The target is a DUF1381 domain-containing protein from Staphylococcus.

Target sequence: MLERKEQSFYLVEVDKETGKEYPMQKVYNGSAFSRTTSTFNAYKFDTSEKAKSACQLQNNMNEMFGETSIVYYAEENITRTLFNETGENIDNDTTESTSTQ

Starting minibinder sequence: SAALKRRLMRKAKVLAREYITFMFSLNGIDVEQQLEEARQGKSKRAAEIAALFERFLRALEAYFQSRIRAKLQ

Here is the predicted structure of the unmutated complex.
Amino acid sequence: MLERKEQSFYLVEVDKETGKEYPMQKVYNGSAFSRTTSTFNAYKFDTSEKAKSACQLQNNMNEMFGETSIVYYAEENITRTLFNETGENIDNDTTESTSTQ
Amino acid sequence: SAALKRRLMRKAKVLAREYITFMFSLNGIDVEQQLEEARQGKSKRAAEIAALFERFLRALEAYFQSRIRAKLQ
């Protein structure tokens, strides 16, 4: 089923030297979160509170190891809009059908 | 710099415990509650969870301490 609206939270580490922004994935060997190149691979938290806690932990790790990069948490809101073959937006009709639930 | 090393090693233990506790909470596990239940001998599952927590904790502590030693060399 297509979800028309989604919200998720994830970590982003900003490299202080380059300014590049890296989403963070979960490391399964139990070490920490680590950089990745795609938000698809980022570990998704279901609440901002969980993301904030992870963010603080990662920054505490960076400080302990003398790393200069800074971790932020991101709120990602995705809205999906459908258009017919002539380029017309059909979301009002789809919204009405969804709301009858 | 022996004092710095001791301070960082203590900080590593505290942070490792905070981190592993947080990671368990992401899976819906309240580690503090499970450790207390295991201490009271009331649940075999709690004892298994407590043992797993200690293993992950010791592994992460060792990793952090190894990185600190390398950084100070």

Every structure and change in binding described here is computed, not measured.

## Round 1

Problem. True or false: p.Arg67Met weakens predicted binding relative to the parent, the best design so far.

Solution. True. In helix 3, Arg67 rests against target Phe65 and forms a salt bridge with target Glu67. Neutral methionine cannot pair charges, which may explain why the variant cannot be placed reliably.

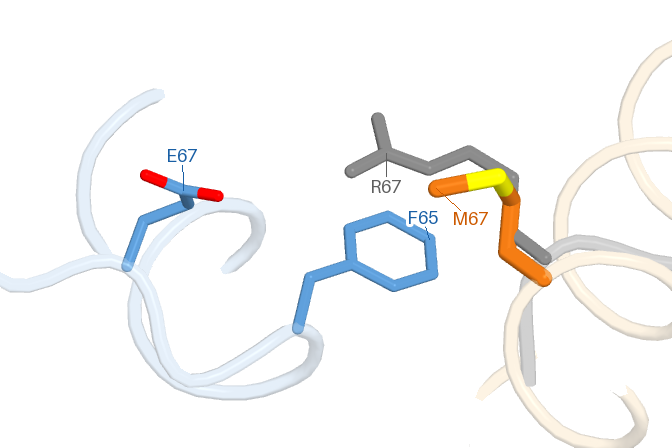
Swap p.Arg67Met near target Phe65 and Glu67, with the old side chain gray, the new orange and the target blue. Each close-up shows one of several predicted models, with close polar atoms joined by dashes; some don't hold up in repeat predictions, and the text doesn't count them.

## Round 2

Problem. For predicted binding, is p.Phe64His an improvement or a regression?

Solution. A regression. Phe64, in helix 3, nestles against target Met61, Met64 and Phe65. Histidine is probably too polar for this greasy patch, and the variant's position is uncertain.

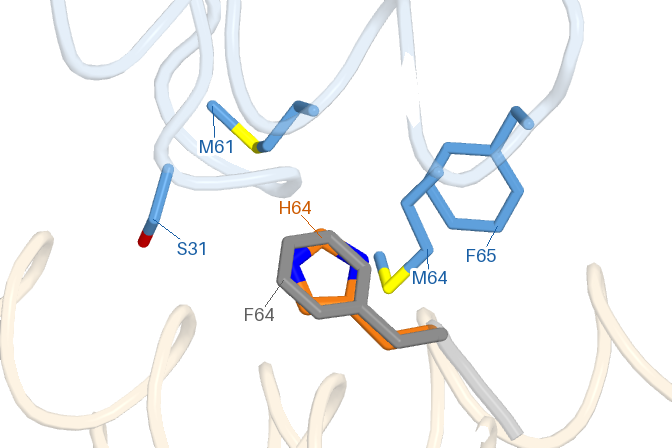
Swap p.Phe64His near target Met61, Met64 and Phe65.

## Round 3

Problem. Does p.Phe22Thr help or harm modelled binding?

Solution. It harms. From helix 1, Phe22 covers target Phe45, Ser53, Ala54 and Leu57. Threonine likely cannot span that surface, and no dependable complex emerges.

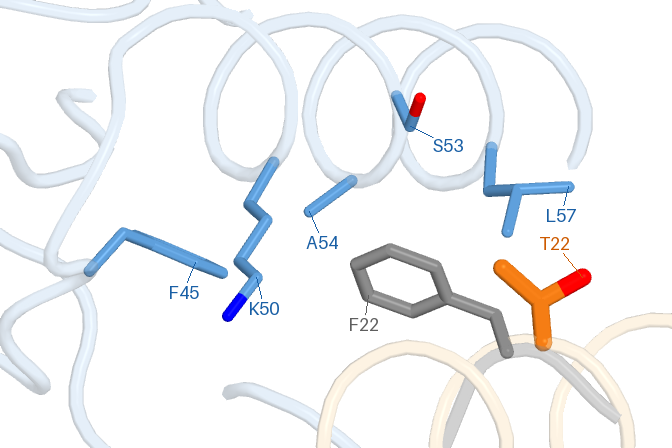
Swap p.Phe22Thr near target Phe45, Ala54 and Leu57.

## Round 4

Problem. Would p.Tyr19Ala be preferred over the parent?

Solution. No, the parent is predicted to bind better. Tyr19, in helix 1, touches target Ser31, Ala32, Leu57 and Gln58, hydrogen-bonding to Gln58 and the target's Phe33 backbone. Alanine lacks both ring and hydroxyl, plausibly explaining the variant's uncertain placement.

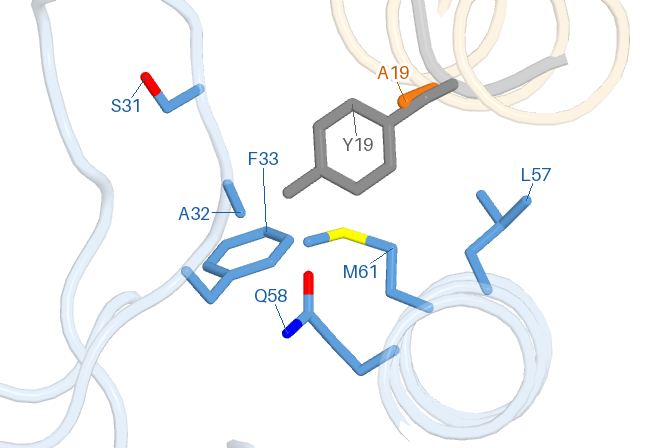
Swap p.Tyr19Ala, overlaid on the parent's pose, near target Phe33 and Gln58.

## Round 5

Problem. Would p.Glu18Trp, p.Phe22Val and p.Arg67Val together be a gain or a loss?

Solution. A predicted loss, with no trustworthy pose. Glu18, in helix 1, only grazes target Leu57, while the valines remove Phe22's ring and Arg67's charge. Those removals look costly given earlier rounds, but no swap is isolated.

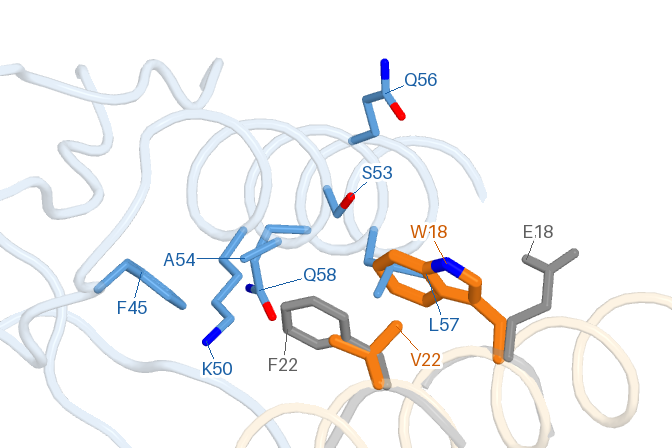
Swaps p.Phe22Val and p.Glu18Trp, overlaid on the parent's pose, near target Phe45 and Leu57.

## Round 6

Problem. True or false: p.Asn27Asp makes a weaker binder.

Solution. False; predicted binding strengthens, and this becomes the parent. Asn27, in helix 1, has no consistent partner, whereas aspartate brushes target Lys26. Attraction between opposite charges may outweigh binder Phe64 losing contact with target Met64.

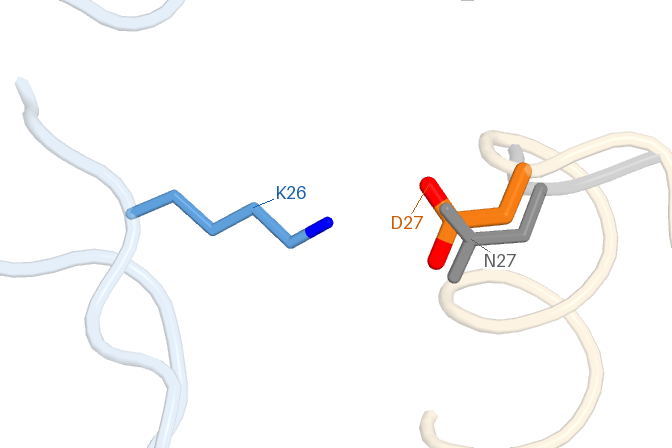
Swap p.Asn27Asp near target Lys26.

## Round 7

Problem. Is p.Phe64Met an improvement or a regression?

Solution. A predicted improvement, carried forward. Methionine keeps target Met61 and Phe65 and regains target Met64, perhaps because a flexible hydrophobic chain fits them better. Elsewhere, binder Met23 and Phe24 engage target Tyr28, while target Phe33 loses its hydrogen bond with binder Tyr19 and its contact with Met23.

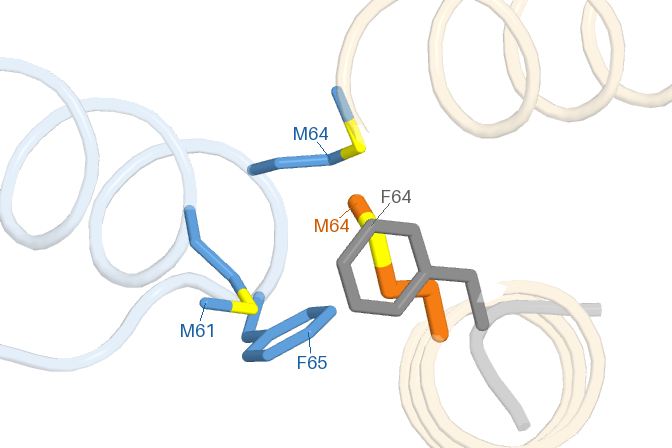
Swap p.Phe64Met near target Met61, Met64 and Phe65.

## Round 8

Problem. Say plainly whether combining p.Phe24Pro, p.Asp27Gly and p.Arg67Lys helps or harms.

Solution. It greatly harms predicted binding, leaving the pose unresolved. The parent's Phe24 and Asp27 hydrogen-bond to target Tyr28, while Asp27 and Arg67 form salt bridges with target Lys26 and Glu67, respectively. Proline and glycine may destabilize helix 1, and lysine shortens the charged reach; their effects cannot be separated.

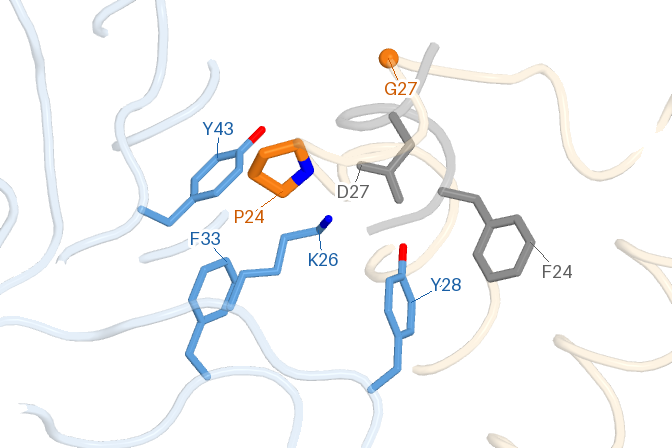
Swaps p.Phe24Pro and p.Asp27Gly, overlaid on the parent's pose, near target Lys26 and Tyr28.

## Round 9

Problem. Would p.Leu15Lys, p.Leu26Phe and p.Arg67Leu bring a gain or a loss?

Solution. A large predicted loss, without a credible pose. In helix 1, Leu15 meets target Asn60 and Met61, and Leu26 sits among target Lys26, Tyr43, Phe45 and Lys50. Buried charge, crowding or the loss of Arg67's salt bridge could each contribute.

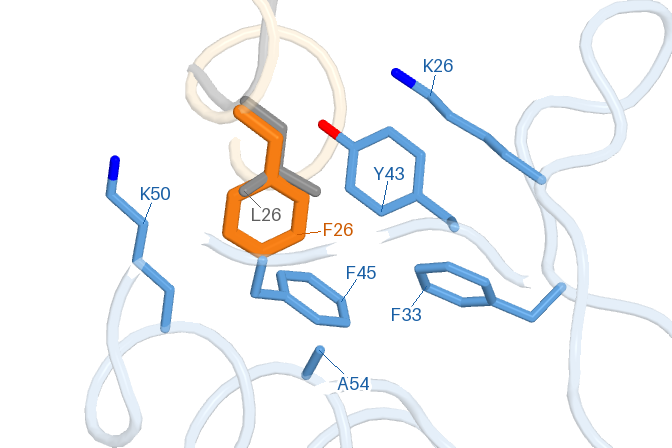
Swap p.Leu26Phe near target Lys26, Tyr43, Phe45 and Lys50.

## Round 10

Problem. True or false: p.Leu60Ala weakens modelled binding.

Solution. True. Leu60, in helix 3, leans on target Ser31; alanine holds no lasting contact. Yet binder Ala12 gains target Met64, and binder Tyr19 and Met23 recover their Phe33 interactions, so contacts alone do not explain the decline.

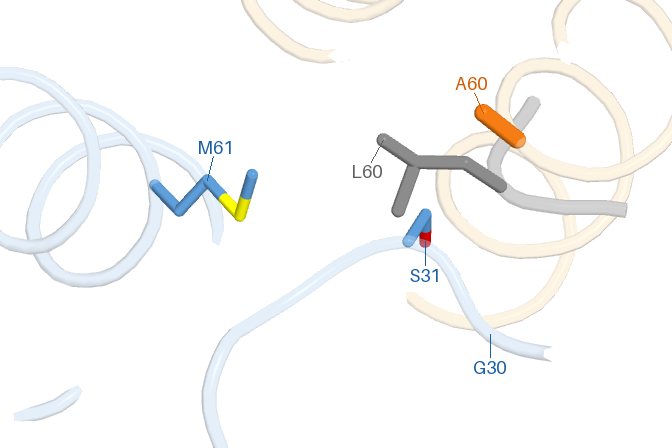
Swap p.Leu60Ala near target Gly30, Ser31 and Met61.

## Round 11

Problem. Is p.Tyr19Arg an improvement or a regression?

Solution. A large predicted regression, with no reliable placement. Binder Tyr19 lies among target Ala32, Phe33, Leu57 and Met61 and hydrogen-bonds to target Gln58. This largely nonpolar pocket seems to need a ring, which neither arginine nor alanine supplies.

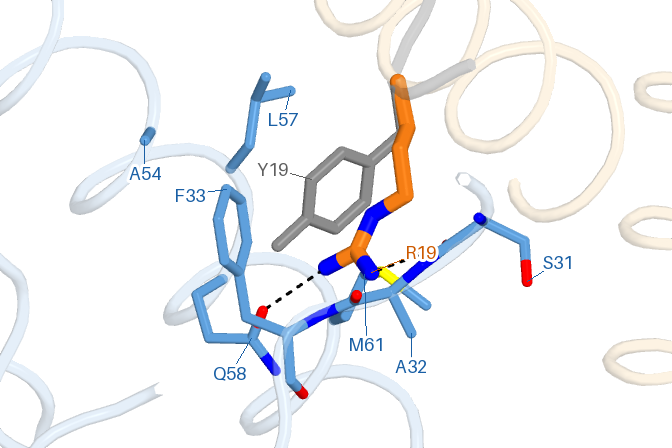
Swap p.Tyr19Arg near target Phe33, Leu57, Gln58 and Met61.

## Round 12

Problem. Do p.Glu18Leu, p.Phe24Asn and p.Leu60His together help or harm?

Solution. They harm computed binding severely. In the parent, these positions touch target Leu57, Tyr28 and Ser31, respectively. Losing Phe24's ring may matter, but simultaneous swaps and a doubtful pose leave the cause open.

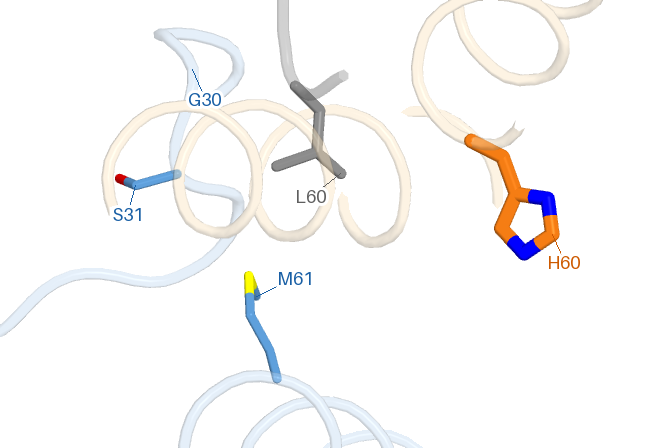
Swap p.Leu60His, overlaid on the parent's pose, near target Ser31 and Met61.

## Round 13

Problem. Would p.Phe24Asp be preferred for engaging the target?

Solution. No, the parent is expected to bind far better. Binder Phe24 lies against target Tyr28 and hydrogen-bonds to it through its own backbone. Small, charged aspartate probably cannot replace that aromatic surface, and no convincing pose results.

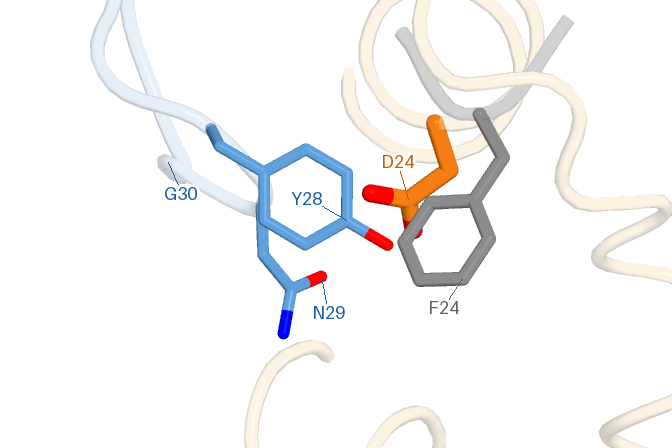
Swap p.Phe24Asp near target Tyr28, Asn29 and Gly30.

## Round 14

Problem. Would p.Met23Asp, p.Phe56Tyr and p.Ala59Asn be a gain or a loss?

Solution. A predicted loss. Binder Met23 contacts target Lys26, Tyr28 and Ala32; aspartate instead forms a salt bridge with Lys26, while binder Asp27 loses its own. In helix 3, Asn59 hydrogen-bonds to the target's Asn29 backbone, but Tyr56 only skims Tyr28, which binder Phe24 also releases. The new polar contacts apparently cannot repay the lost packing.

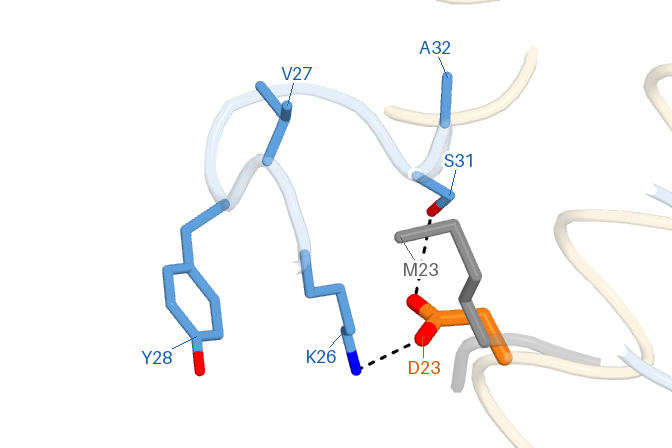
Swap p.Met23Asp near target Lys26, Tyr28 and Ala32.

## Round 15

Problem. True or false: p.Ile68Leu makes a weaker binder.

Solution. False; predicted binding barely shifts, and the parent stays. This helix 3 position keeps target Met64 and adds target Phe65, but binder Tyr63, Met64 and Lys71 each lose an interaction with that pair. Gains and losses seem to cancel.

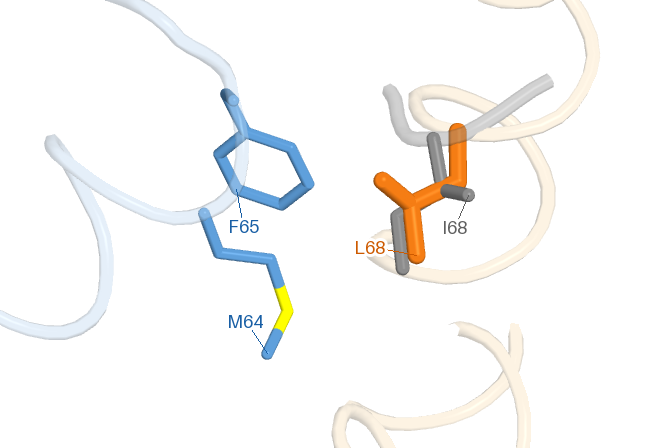
Swap p.Ile68Leu near target Met64 and Phe65.

## Round 16

Problem. Is p.Leu60Gln an improvement or a regression?

Solution. A predicted regression. Glutamine trades leucine's contact with target Ser31 for a hydrogen bond to the target's Gly30 backbone, and binder Met23 and Phe24 lose interactions with target Tyr28. As with alanine, leaving Ser31 may be costly.

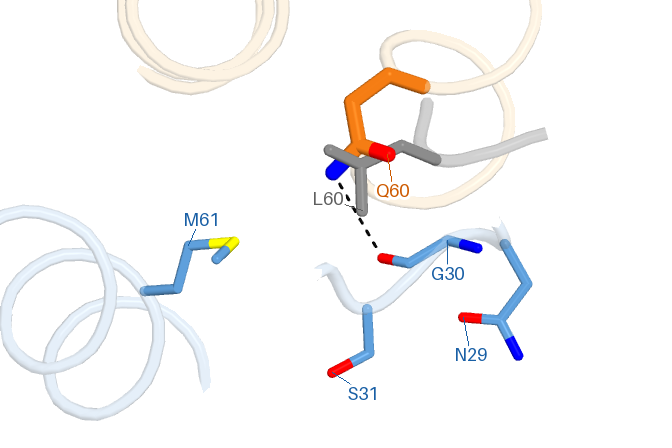
Swap p.Leu60Gln near target Gly30 and Ser31.

## Round 17

Problem. Does p.Lys71Arg help or harm modelled binding?

Solution. It helps, and is kept. At this helix 3 position, both residues touch target Phe65 and hydrogen-bond to the target's Met64 backbone. Arginine also reaches target Gly66, suggesting that its broader tip covers more surface.

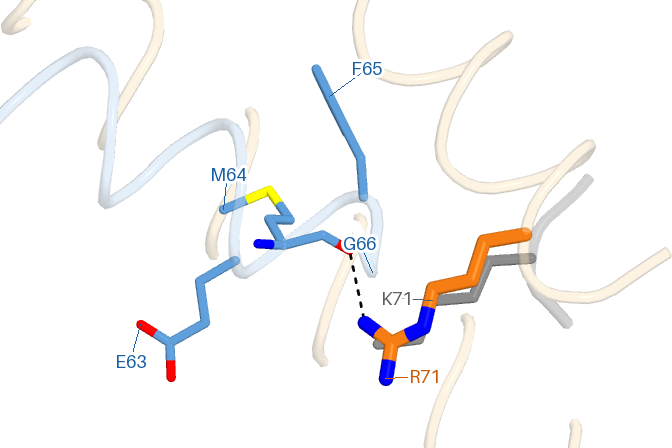
Swap p.Lys71Arg near target Met64, Phe65 and Gly66.

## Round 18

Problem. Would a variant with p.Lys11Gln, p.Phe56Arg and p.Leu60Arg be preferred over the parent?

Solution. Yes, it is predicted to bind better and is kept. Binder position 56 leaves target Tyr28 to touch target Ser31 and hydrogen-bond to the target's Asn29 backbone. Arg60 only brushes target Ser31, Ala32 and Met61, and position 11, in helix 1, still grazes target Met64. Binder Met23 shifts from Tyr28 to target Ser31 and Phe33, and binder Tyr19 regains its Phe33 hydrogen bond. No single swap can take the credit.

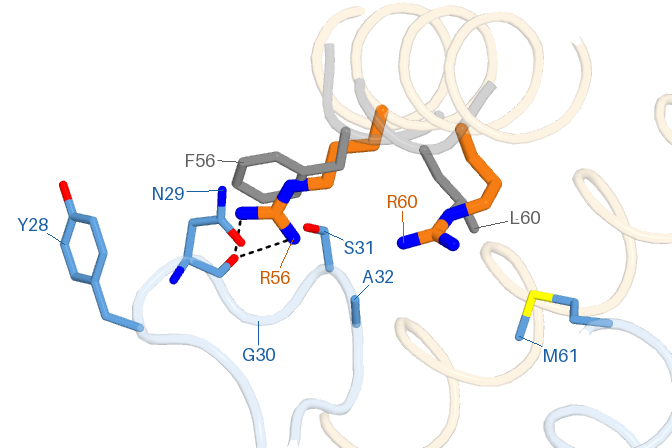
Swaps p.Leu60Arg and p.Phe56Arg near target Tyr28, Asn29 and Ser31.

## What the target wants

The best design overall carries p.Lys11Gln, p.Asn27Asp, p.Phe56Arg, p.Leu60Arg, p.Phe64Met and p.Lys71Arg. Its interface is confidently modelled, and it is predicted to bind far better than the start.

Final sequence: SAALKRRLMRQAKVLAREYITFMFSLDGIDVEQQLEEARQGKSKRAAEIAALFERRLRAREAYMQSRIRARLQ

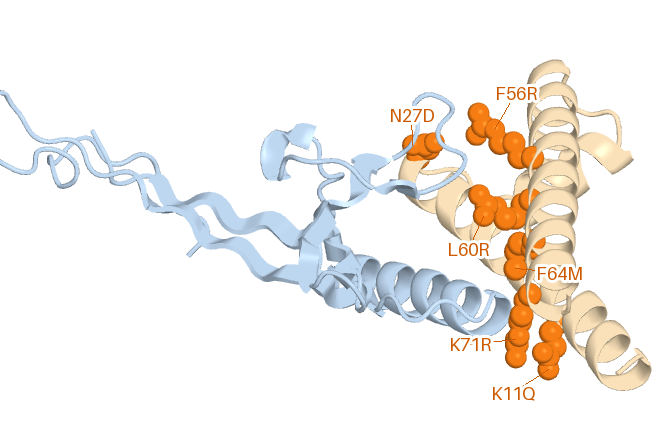
The final complex, with the target pale blue, the binder pale orange and side chains differing from the start as orange spheres.

On binder helix 1, the predictions favor aromatic Tyr19 and Phe22, flanked by hydrophobic Leu15, Met23 and Leu26, with acidic Asp27 facing target Lys26. On helix 3, they favor Tyr63, flexible Met64 and isoleucine or leucine at 68 against the target's Met61, Met64 and Phe65 patch. Binder Arg67 pairs with target Glu67, Arg71 bonds to the target backbone, and arginines at 56 and 60 are supported only in combination with Gln11.

The predictions disfavor removing the binder's rings at 19, 22 or 24, neutralizing 67, placing histidine at 64, or using alanine or glutamine at 60.